# Mutating a nanobody against a bacterial acylphosphatase

Target acylphosphatase: MPCLHCIVEGRVQGVGFRYFAENQALALGLSGWVRNLRDGSVETEAEGPREALEQYLAALRRGPAFARVSALRETWSEAEGRLQGFRVERTL

Starting nanobody: QVQLQESGGGLVQPGGSLRLSCAASGSDVSDANMGWYRQAPGKQREPVAISYADGSTGYAEPVKGRFTISRDNAQNKVYLQMNSLKPEDTAVYYCWLFDLRTDDYSWGQGTQVTVSS

Modelled complex:
């Protein structure tokens, strides 16, 4: 089962991005998390079927209506299946 | 604790206008991004407008040119002026606030806007 890790850059904090990401992940049945980073980016990790993760990735590239995504760094790996549900995590 | 209270909703004819108000407590709106979402029956909550703390604004495409967001930092409020209303604008409108100091966001309880002939 694949795992997707993303760093999303741009005007992505304070614009409802974490709420948007959570809603997308839950609608797609993904497990994982999303959080703000102190450098102004958003970090997320999700596990699930490849097709669902691709839809999640496409959603992240668009962002919510008030975001401006300038860059997205994606990394794919194999999941260990340890993530349960999808959570908004504290800022690091 | 941040609390948001919306007001100004109601029933209006197509082409009419309404002004929504959102009063915030527990956070200083000058340190926040604030805005409006809406939820029509059977649909997911969707973004409408944002007022950034730096004074800039953003609008969702269906409302551009018809809706104007503004803020009053002295009264700790944000407003949504809605003109040229259409039946498809019928929804519960929710105020939201993102506090730049705490990295938290909050939602109001919503105000109903109904546009019908």
């Amino acid at each position: 089962m694949p795992c997707l890790h993303c760093i999303v850059e741009g005007r992505v904090q304070g614009v409802g991005f974490r709420y948007f990401a959570e809603n997308q992940a839950l609608a797609l049945g993904l497990s994982g998390w999303v959080r703000n980073l102190r450098d102004g980016s958003v970090e997320t990790e999700a596990e699930g079927p490849r097709e669902a993760l691709e839809q999640y990735l496409a959603a992240l590239r668009r962002g919510p209506a008030f975001a401006r995504v300038s860059a997205l760094r994606e990394t794919w790996s194999e999941a260990e299946g340890r993530l349960q549900g999808f959570r908004v995590e504290r800022t690091l | 604790q941040v609390q948001l209270q919306e007001s100004g909703g109601g029933l209006v004819q197509p082409g009419g206008s309404l002004r929504l108000s959102c009063a915030a407590s527990g956070s200083d709106v000058s340190d926040a991004n604030m805005g409006w979402y809406r939820q029509a029956p059977g649909k997911q909550r969707e973004p409408v407008a944002i007022s950034y703390a730096d004074g800039s604004t953003g609008y969702a495409e269906p409302v551009k040119g018809r809706f104007t967001i503004s803020r009053d930092n002295a009264q700790n409020k944000v407003y949504l002026q809605m003109n040229s209303l259409k039946p498809e604008d019928t929804a519960v409108y929710y105020c939201w606030l993102f506090d730049l100091r705490t990295d938290d966001y909050s939602w109001g309880q919503g105000t109903q806007v109904t546009v019908s002939s």

The site of interest on the target comprises loop residues Gly14, Val15, Gly16, Ala65, Phe66 and Thr91, helical residues Arg18, Tyr19, Asn23 and Ala27, and strand residues Arg11 and Asn36. Numbering is sequential along each chain, not by an antibody scheme.

All structures here are models, and every statement about binding is a prediction drawn from them, not a measurement. Each mutant is built on and compared with the reference, the best design so far. Initially that is the starting nanobody, which has no reliable placement on the target.

## Tyr52Glu and Asp103Trp

Binder Tyr52 lies in CDR2 and Asp103 in CDR3, neither with assignable contacts. The predicted effect of Tyr52Glu and Asp103Trp on binding is detrimental. The mutant also lacks a reliable pose, leaving no structural explanation.

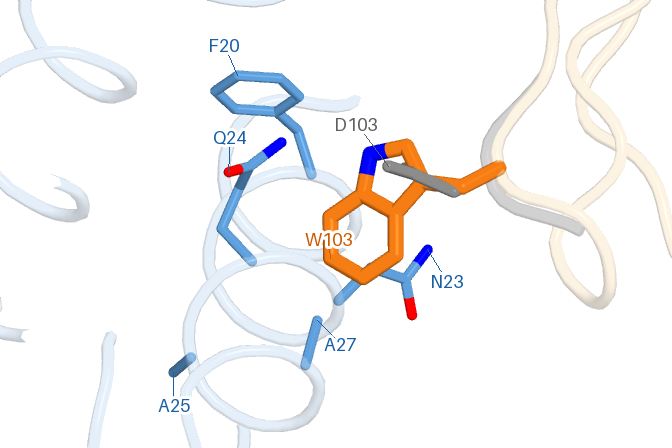
Asp103Trp near target Phe20, Asn23 and Gln24, with the old binder laid onto the new pose (old side chain gray, new orange, target blue). Throughout, dashed lines are the polar contacts of just the one model drawn; the text goes by what most predictions agree on, which may be fewer bonds.

## Phe98Ile and Asp103Arg

Both mutations fall in CDR3, again with no known contacts to start from. The double mutant is predicted to bind less tightly than the reference. Its placement stays uncertain, and neither mutation can be singled out.

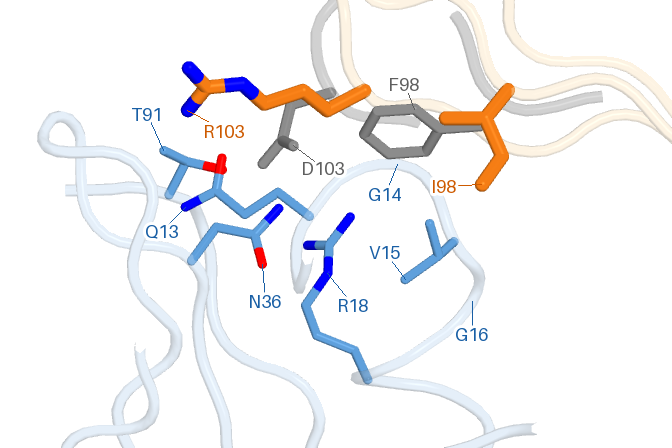
Phe98Ile and Asp103Arg with target Gly14, Arg18, Asn36 and Thr91.

## Tyr52Phe and Tyr59Met

These mutations replace two CDR2 tyrosines whose contacts are undefined. Together they reinforce the modeled interaction, and this mutant becomes the reference. A credible pose emerges, with Phe52 against target Arg11 and Val15 and Met59 grazing Phe66. A ring without a hydroxyl may suit that largely nonpolar contact, though this pair alone cannot apportion credit.

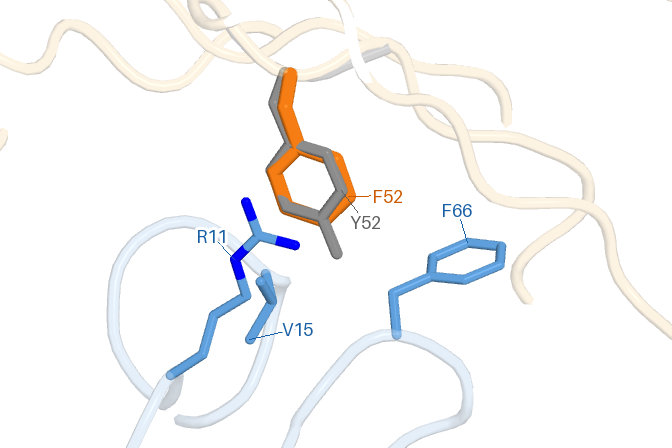
Tyr52Phe with target Arg11, Val15 and Phe66.

## Asp54Asn

Asp54 in CDR2 forms a salt bridge with target Arg11. Following Asp54Asn, predicted binding is essentially unaltered, and the reference stands. The neutral amide makes no lasting contact, so the bridge apparently contributes little, as is common for solvent-exposed ion pairs.

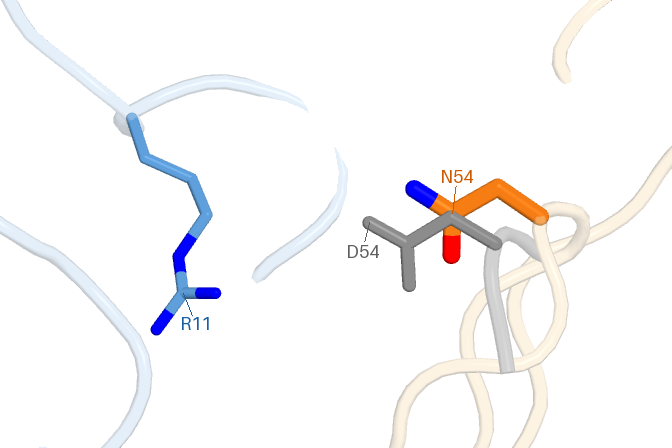
Asp54Asn with target Arg11.

## Phe52Asp and Met59Thr

In CDR2, Phe52 rests on target Arg11 and Val15, while Met59 just reaches Phe66. The computed effect of Phe52Asp and Met59Thr is unfavorable, and the pose becomes unreliable. Trading a ring for a carboxylate beside Val15 is a plausible cause, but Thr59 may contribute.

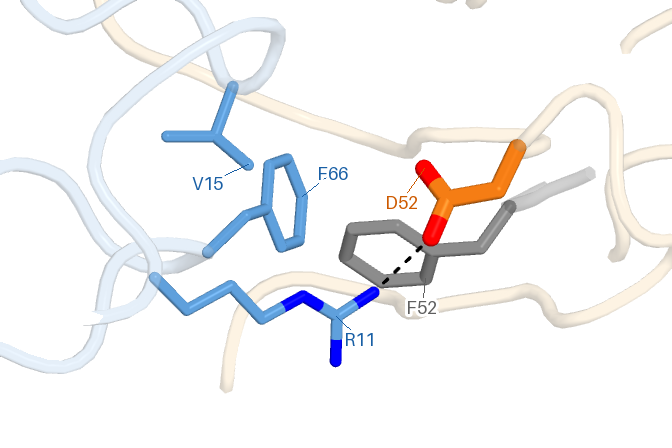
Phe52Asp with target Arg11, Val15 and Phe66.

## Met59Tyr

This mutation restores the original tyrosine where Met59 grazes target Phe66. The mutant is predicted to bind about as tightly as the reference, which keeps Met59. Tyr59 makes the same marginal contact. Since this mutant differs from the start only by Tyr52Phe, that mutation evidently accounts for the earlier gain.

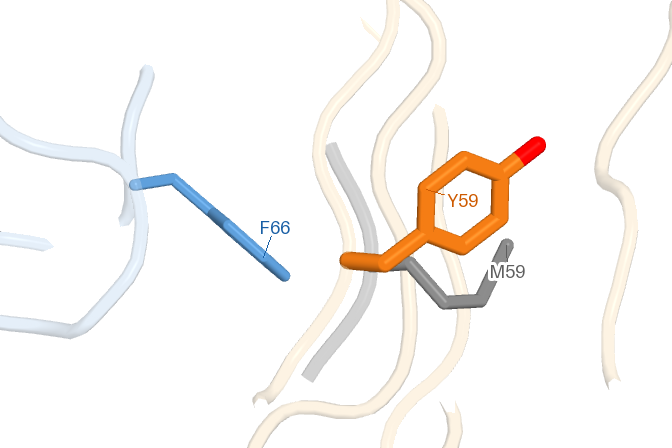
Met59Tyr with target Phe66.

## Gly58Tyr

Gly58 in CDR2 lies at the very edge of contact with target Phe66. With Gly58Tyr, the modeled interaction is undermined and no dependable pose remains. There may be no room for the ring, or the backbone may need glycine's flexibility.

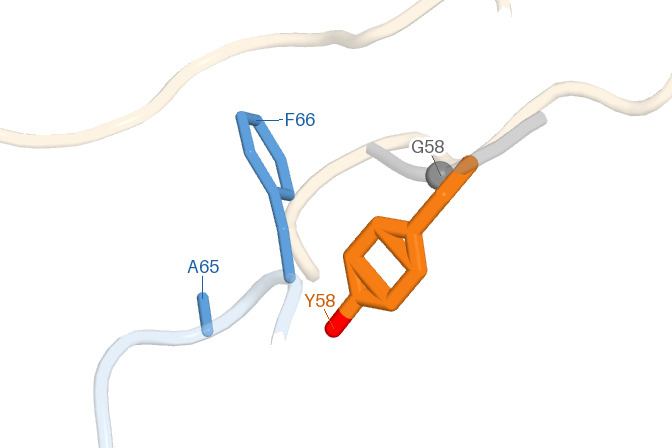
Gly58Tyr with target Ala65 and Phe66.

## Tyr105Glu

Tyr105 in CDR3 lies against target Arg18. Following Tyr105Glu, predicted binding is enhanced, and the mutation is carried forward. Glu105 keeps the packing and adds a salt bridge to Arg18. That charge pairing probably outweighs the accompanying loss of contact between binder Trp96 and target Gly16.

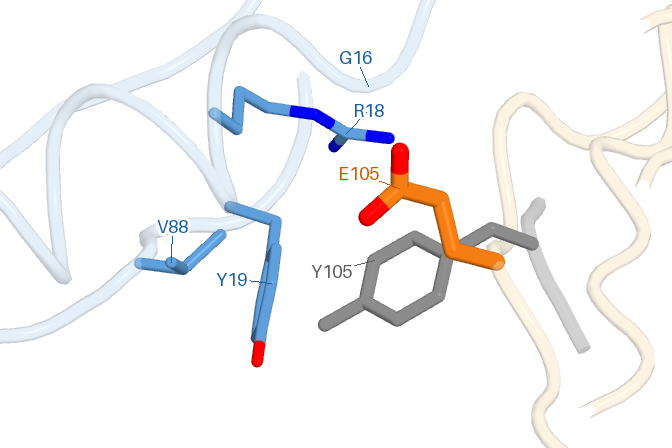
Tyr105Glu with target Gly16, Arg18 and Tyr19.

## Gly58Asn

Gly58, still only brushing target Phe66, now receives a modest polar side chain. The predicted effect is detrimental, even though Asn58 packs against Phe66. With both tyrosine and asparagine disfavored, the position probably depends on glycine's small size or backbone freedom.

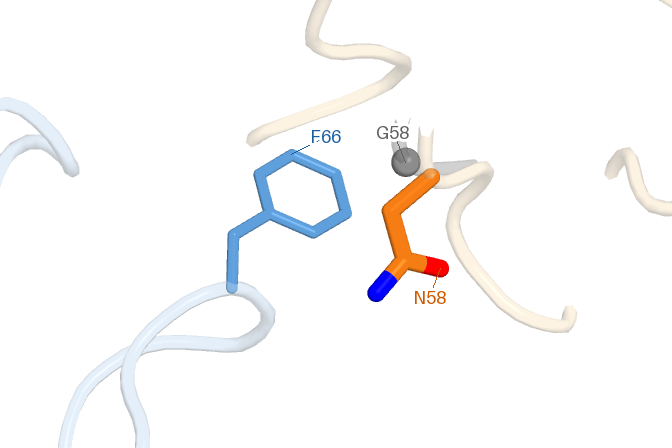
Gly58Asn with target Phe66.

## Asn33Leu and Ile50Tyr

Asn33 in CDR1 hydrogen-bonds to the backbone of target Gly14, and Ile50 in CDR2 packs against Phe66. The Asn33Leu, Ile50Tyr mutant is predicted to bind far less tightly than the reference, and its pose is no longer credible. Leucine cannot make that hydrogen bond and tyrosine may crowd Phe66, so either or both could be responsible.

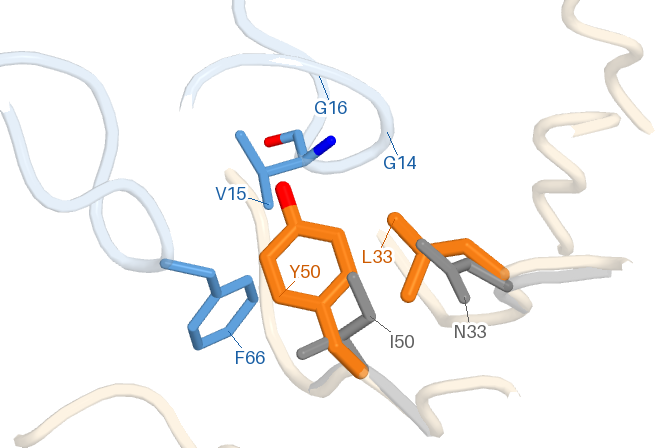
Asn33Leu and Ile50Tyr with target Gly14, Val15 and Phe66, the mutant laid onto the earlier design's pose.

## Asp103Glu

Asp103 makes a backbone hydrogen bond to target Arg18, and both hydrogen-bonds to and packs against Thr91. Lengthening it to glutamate weakens the modeled interaction. Both hydrogen bonds survive, but the Thr91 packing goes. The charge is unchanged, so the extra methylene probably spoils the fit.

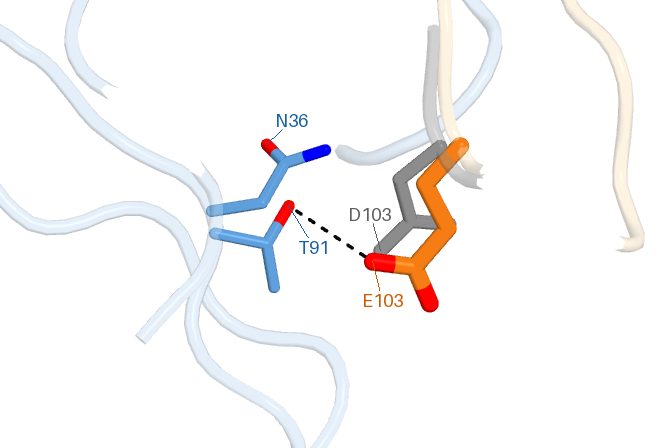
Asp103Glu with target Asn36 and Thr91.

## Ser56Thr

Ser56 in CDR2 has only a glancing contact with target Arg11. After Ser56Thr, predicted binding is about the same, and the reference is retained. Thr56 is equally peripheral, presumably leaving its methyl group little to do. Binder Glu105 loses its packing on Arg18 at no evident cost.

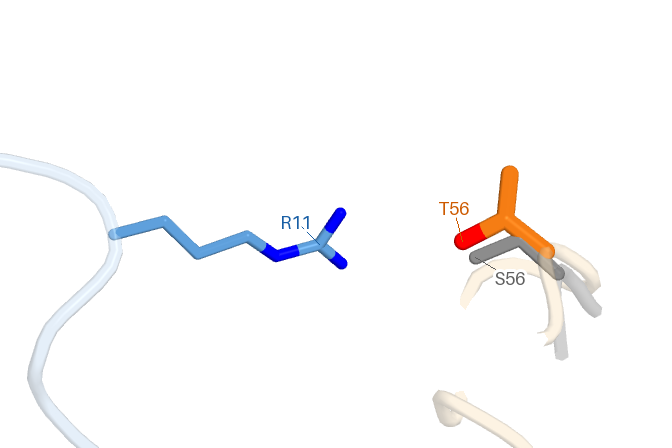
Ser56Thr with target Arg11.

## Trp96Thr and Asp103Thr

In CDR3, Trp96 covers target Gly14 and Val15, while Asp103 engages Arg18 and Thr91. The computed effect of replacing both with threonine is unfavorable. Neither threonine holds a stable contact. Binder Ile50 gains packing on Val15, but Tyr37 and Trp107 lose theirs on target Tyr19, as does Glu105 on Arg18. This face of the binder seems to loosen, though the two mutations cannot be separated.

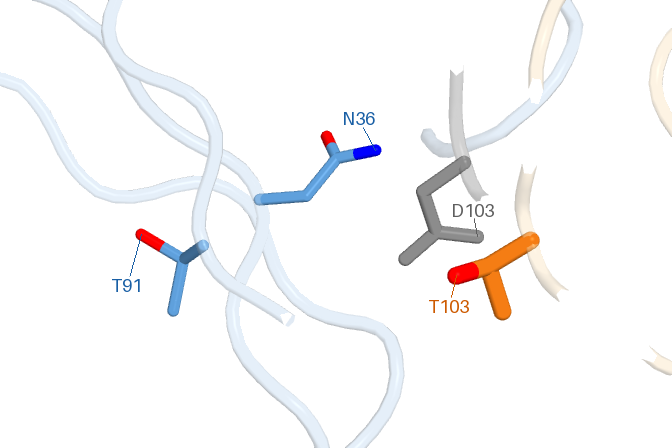
Asp103Thr with target Asn36 and Thr91.

## Phe98His

Phe98 in CDR3 sits against target Gly14. The Phe98His mutant is predicted to bind about as tightly as the reference, which stays unchanged. His98 keeps the contact, suggesting that a polar residue serves here too. Packing lapses elsewhere, for Trp96 on Gly14, Asp103 on Thr91 and Glu105 on Arg18, and the contacts do not explain why this costs so little.

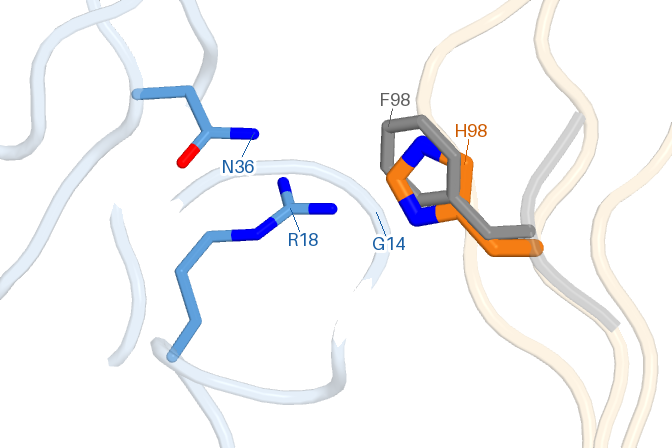
Phe98His with target Gly14, Arg18 and Asn36.

## Trp96Tyr

Here the indole over target Gly14 and Val15 gives way to a phenol. With Trp96Tyr, the modeled interaction is undermined. Tyr96 packs on Gly14 and Gly16 and hydrogen-bonds to the backbone of Val15 and Gly16. Binder Ile50 gains packing on Val15, Tyr37 trades its Tyr19 packing for a hydrogen bond to the Val15 backbone, and Asp103 loses Thr91. The new hydrogen bonds apparently cannot replace the broad indole and the arrangement it supports.

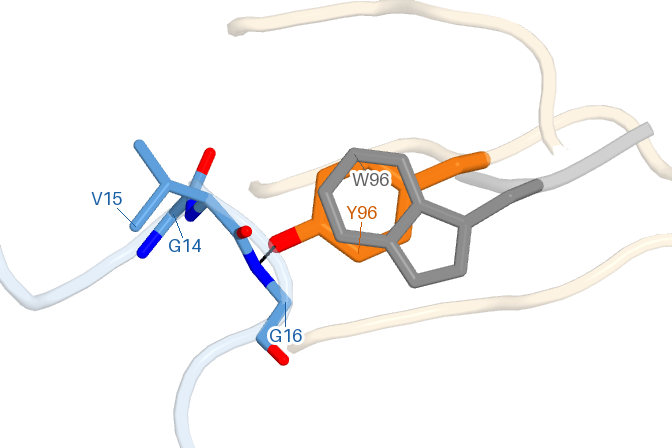
Trp96Tyr with target Gly14, Val15 and Gly16.

## Phe98Asp

Phe98, packed against target Gly14, is now exchanged for a small acid. Following Phe98Asp, predicted binding is enhanced, and this mutant becomes the reference. Asp98 keeps the Gly14 contact and adds a salt bridge to Arg18. Since histidine made no difference, the gain probably comes from the negative charge rather than from removing phenylalanine.

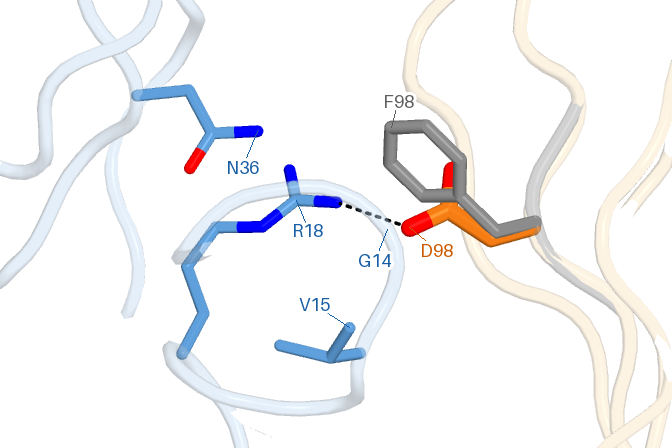
Phe98Asp with target Gly14, Val15, Arg18 and Asn36.

## Asp103Asn

In this reference, Asp103 makes a backbone hydrogen bond and a salt bridge to target Arg18, and packs and hydrogen-bonds with both Asn36 and Thr91. The predicted effect of Asp103Asn is neutral, so aspartate stays. Asn103 keeps only the backbone bond to Arg18 and the hydrogen bond to Asn36. Set beside the glutamate result, this suggests that length matters more than charge, at least with Asp98 and Glu105 already pairing with Arg18.

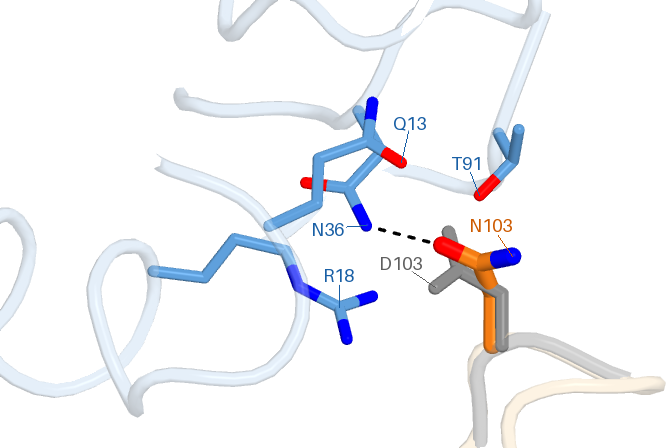
Asp103Asn with target Arg18, Asn36 and Thr91.

## The resulting design

The best design carries Tyr52Phe, Tyr59Met, Phe98Asp and Tyr105Glu: QVQLQESGGGLVQPGGSLRLSCAASGSDVSDANMGWYRQAPGKQREPVAISFADGSTGMAEPVKGRFTISRDNAQNKVYLQMNSLKPEDTAVYYCWLDDLRTDDESWGQGTQVTVSS

It is predicted to bind far better than the starting nanobody, with moderate confidence in the modeled interface.

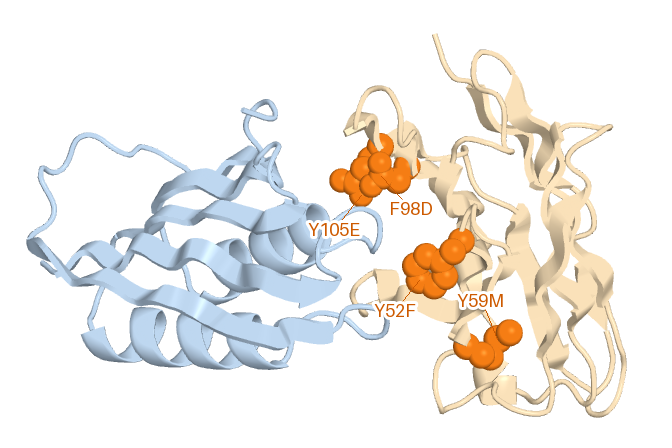
The whole final complex, with the target pale blue, the binder pale orange and side chains that differ from the start as orange spheres.

## What this target wants from a binder

The predictions favor acidic side chains around target Arg18, supplied by binder Asp98 and Glu105. Position 103 suits a short polar residue, aspartate or asparagine, within reach of Asn36.

They also favor phenylalanine at binder position 52 against target Arg11 and Val15, and tryptophan at 96 across Gly14 to Gly16. Binder Asn33 bonds to the Gly14 backbone, Pro47 and Ile50 meet Phe66, and framework Tyr37, Arg45 and Trp107 pack on Tyr19. These contacts look worth keeping, although none of those six residues is tested alone.

Positions 54, 56 and 59 tolerate the single substitutions tried. The models argue against adding a side chain at Gly58, lengthening Asp103, shrinking Trp96, or combining Asn33Leu with Ile50Tyr. As Asn58 and Tyr96 show, a new contact need not improve predicted binding.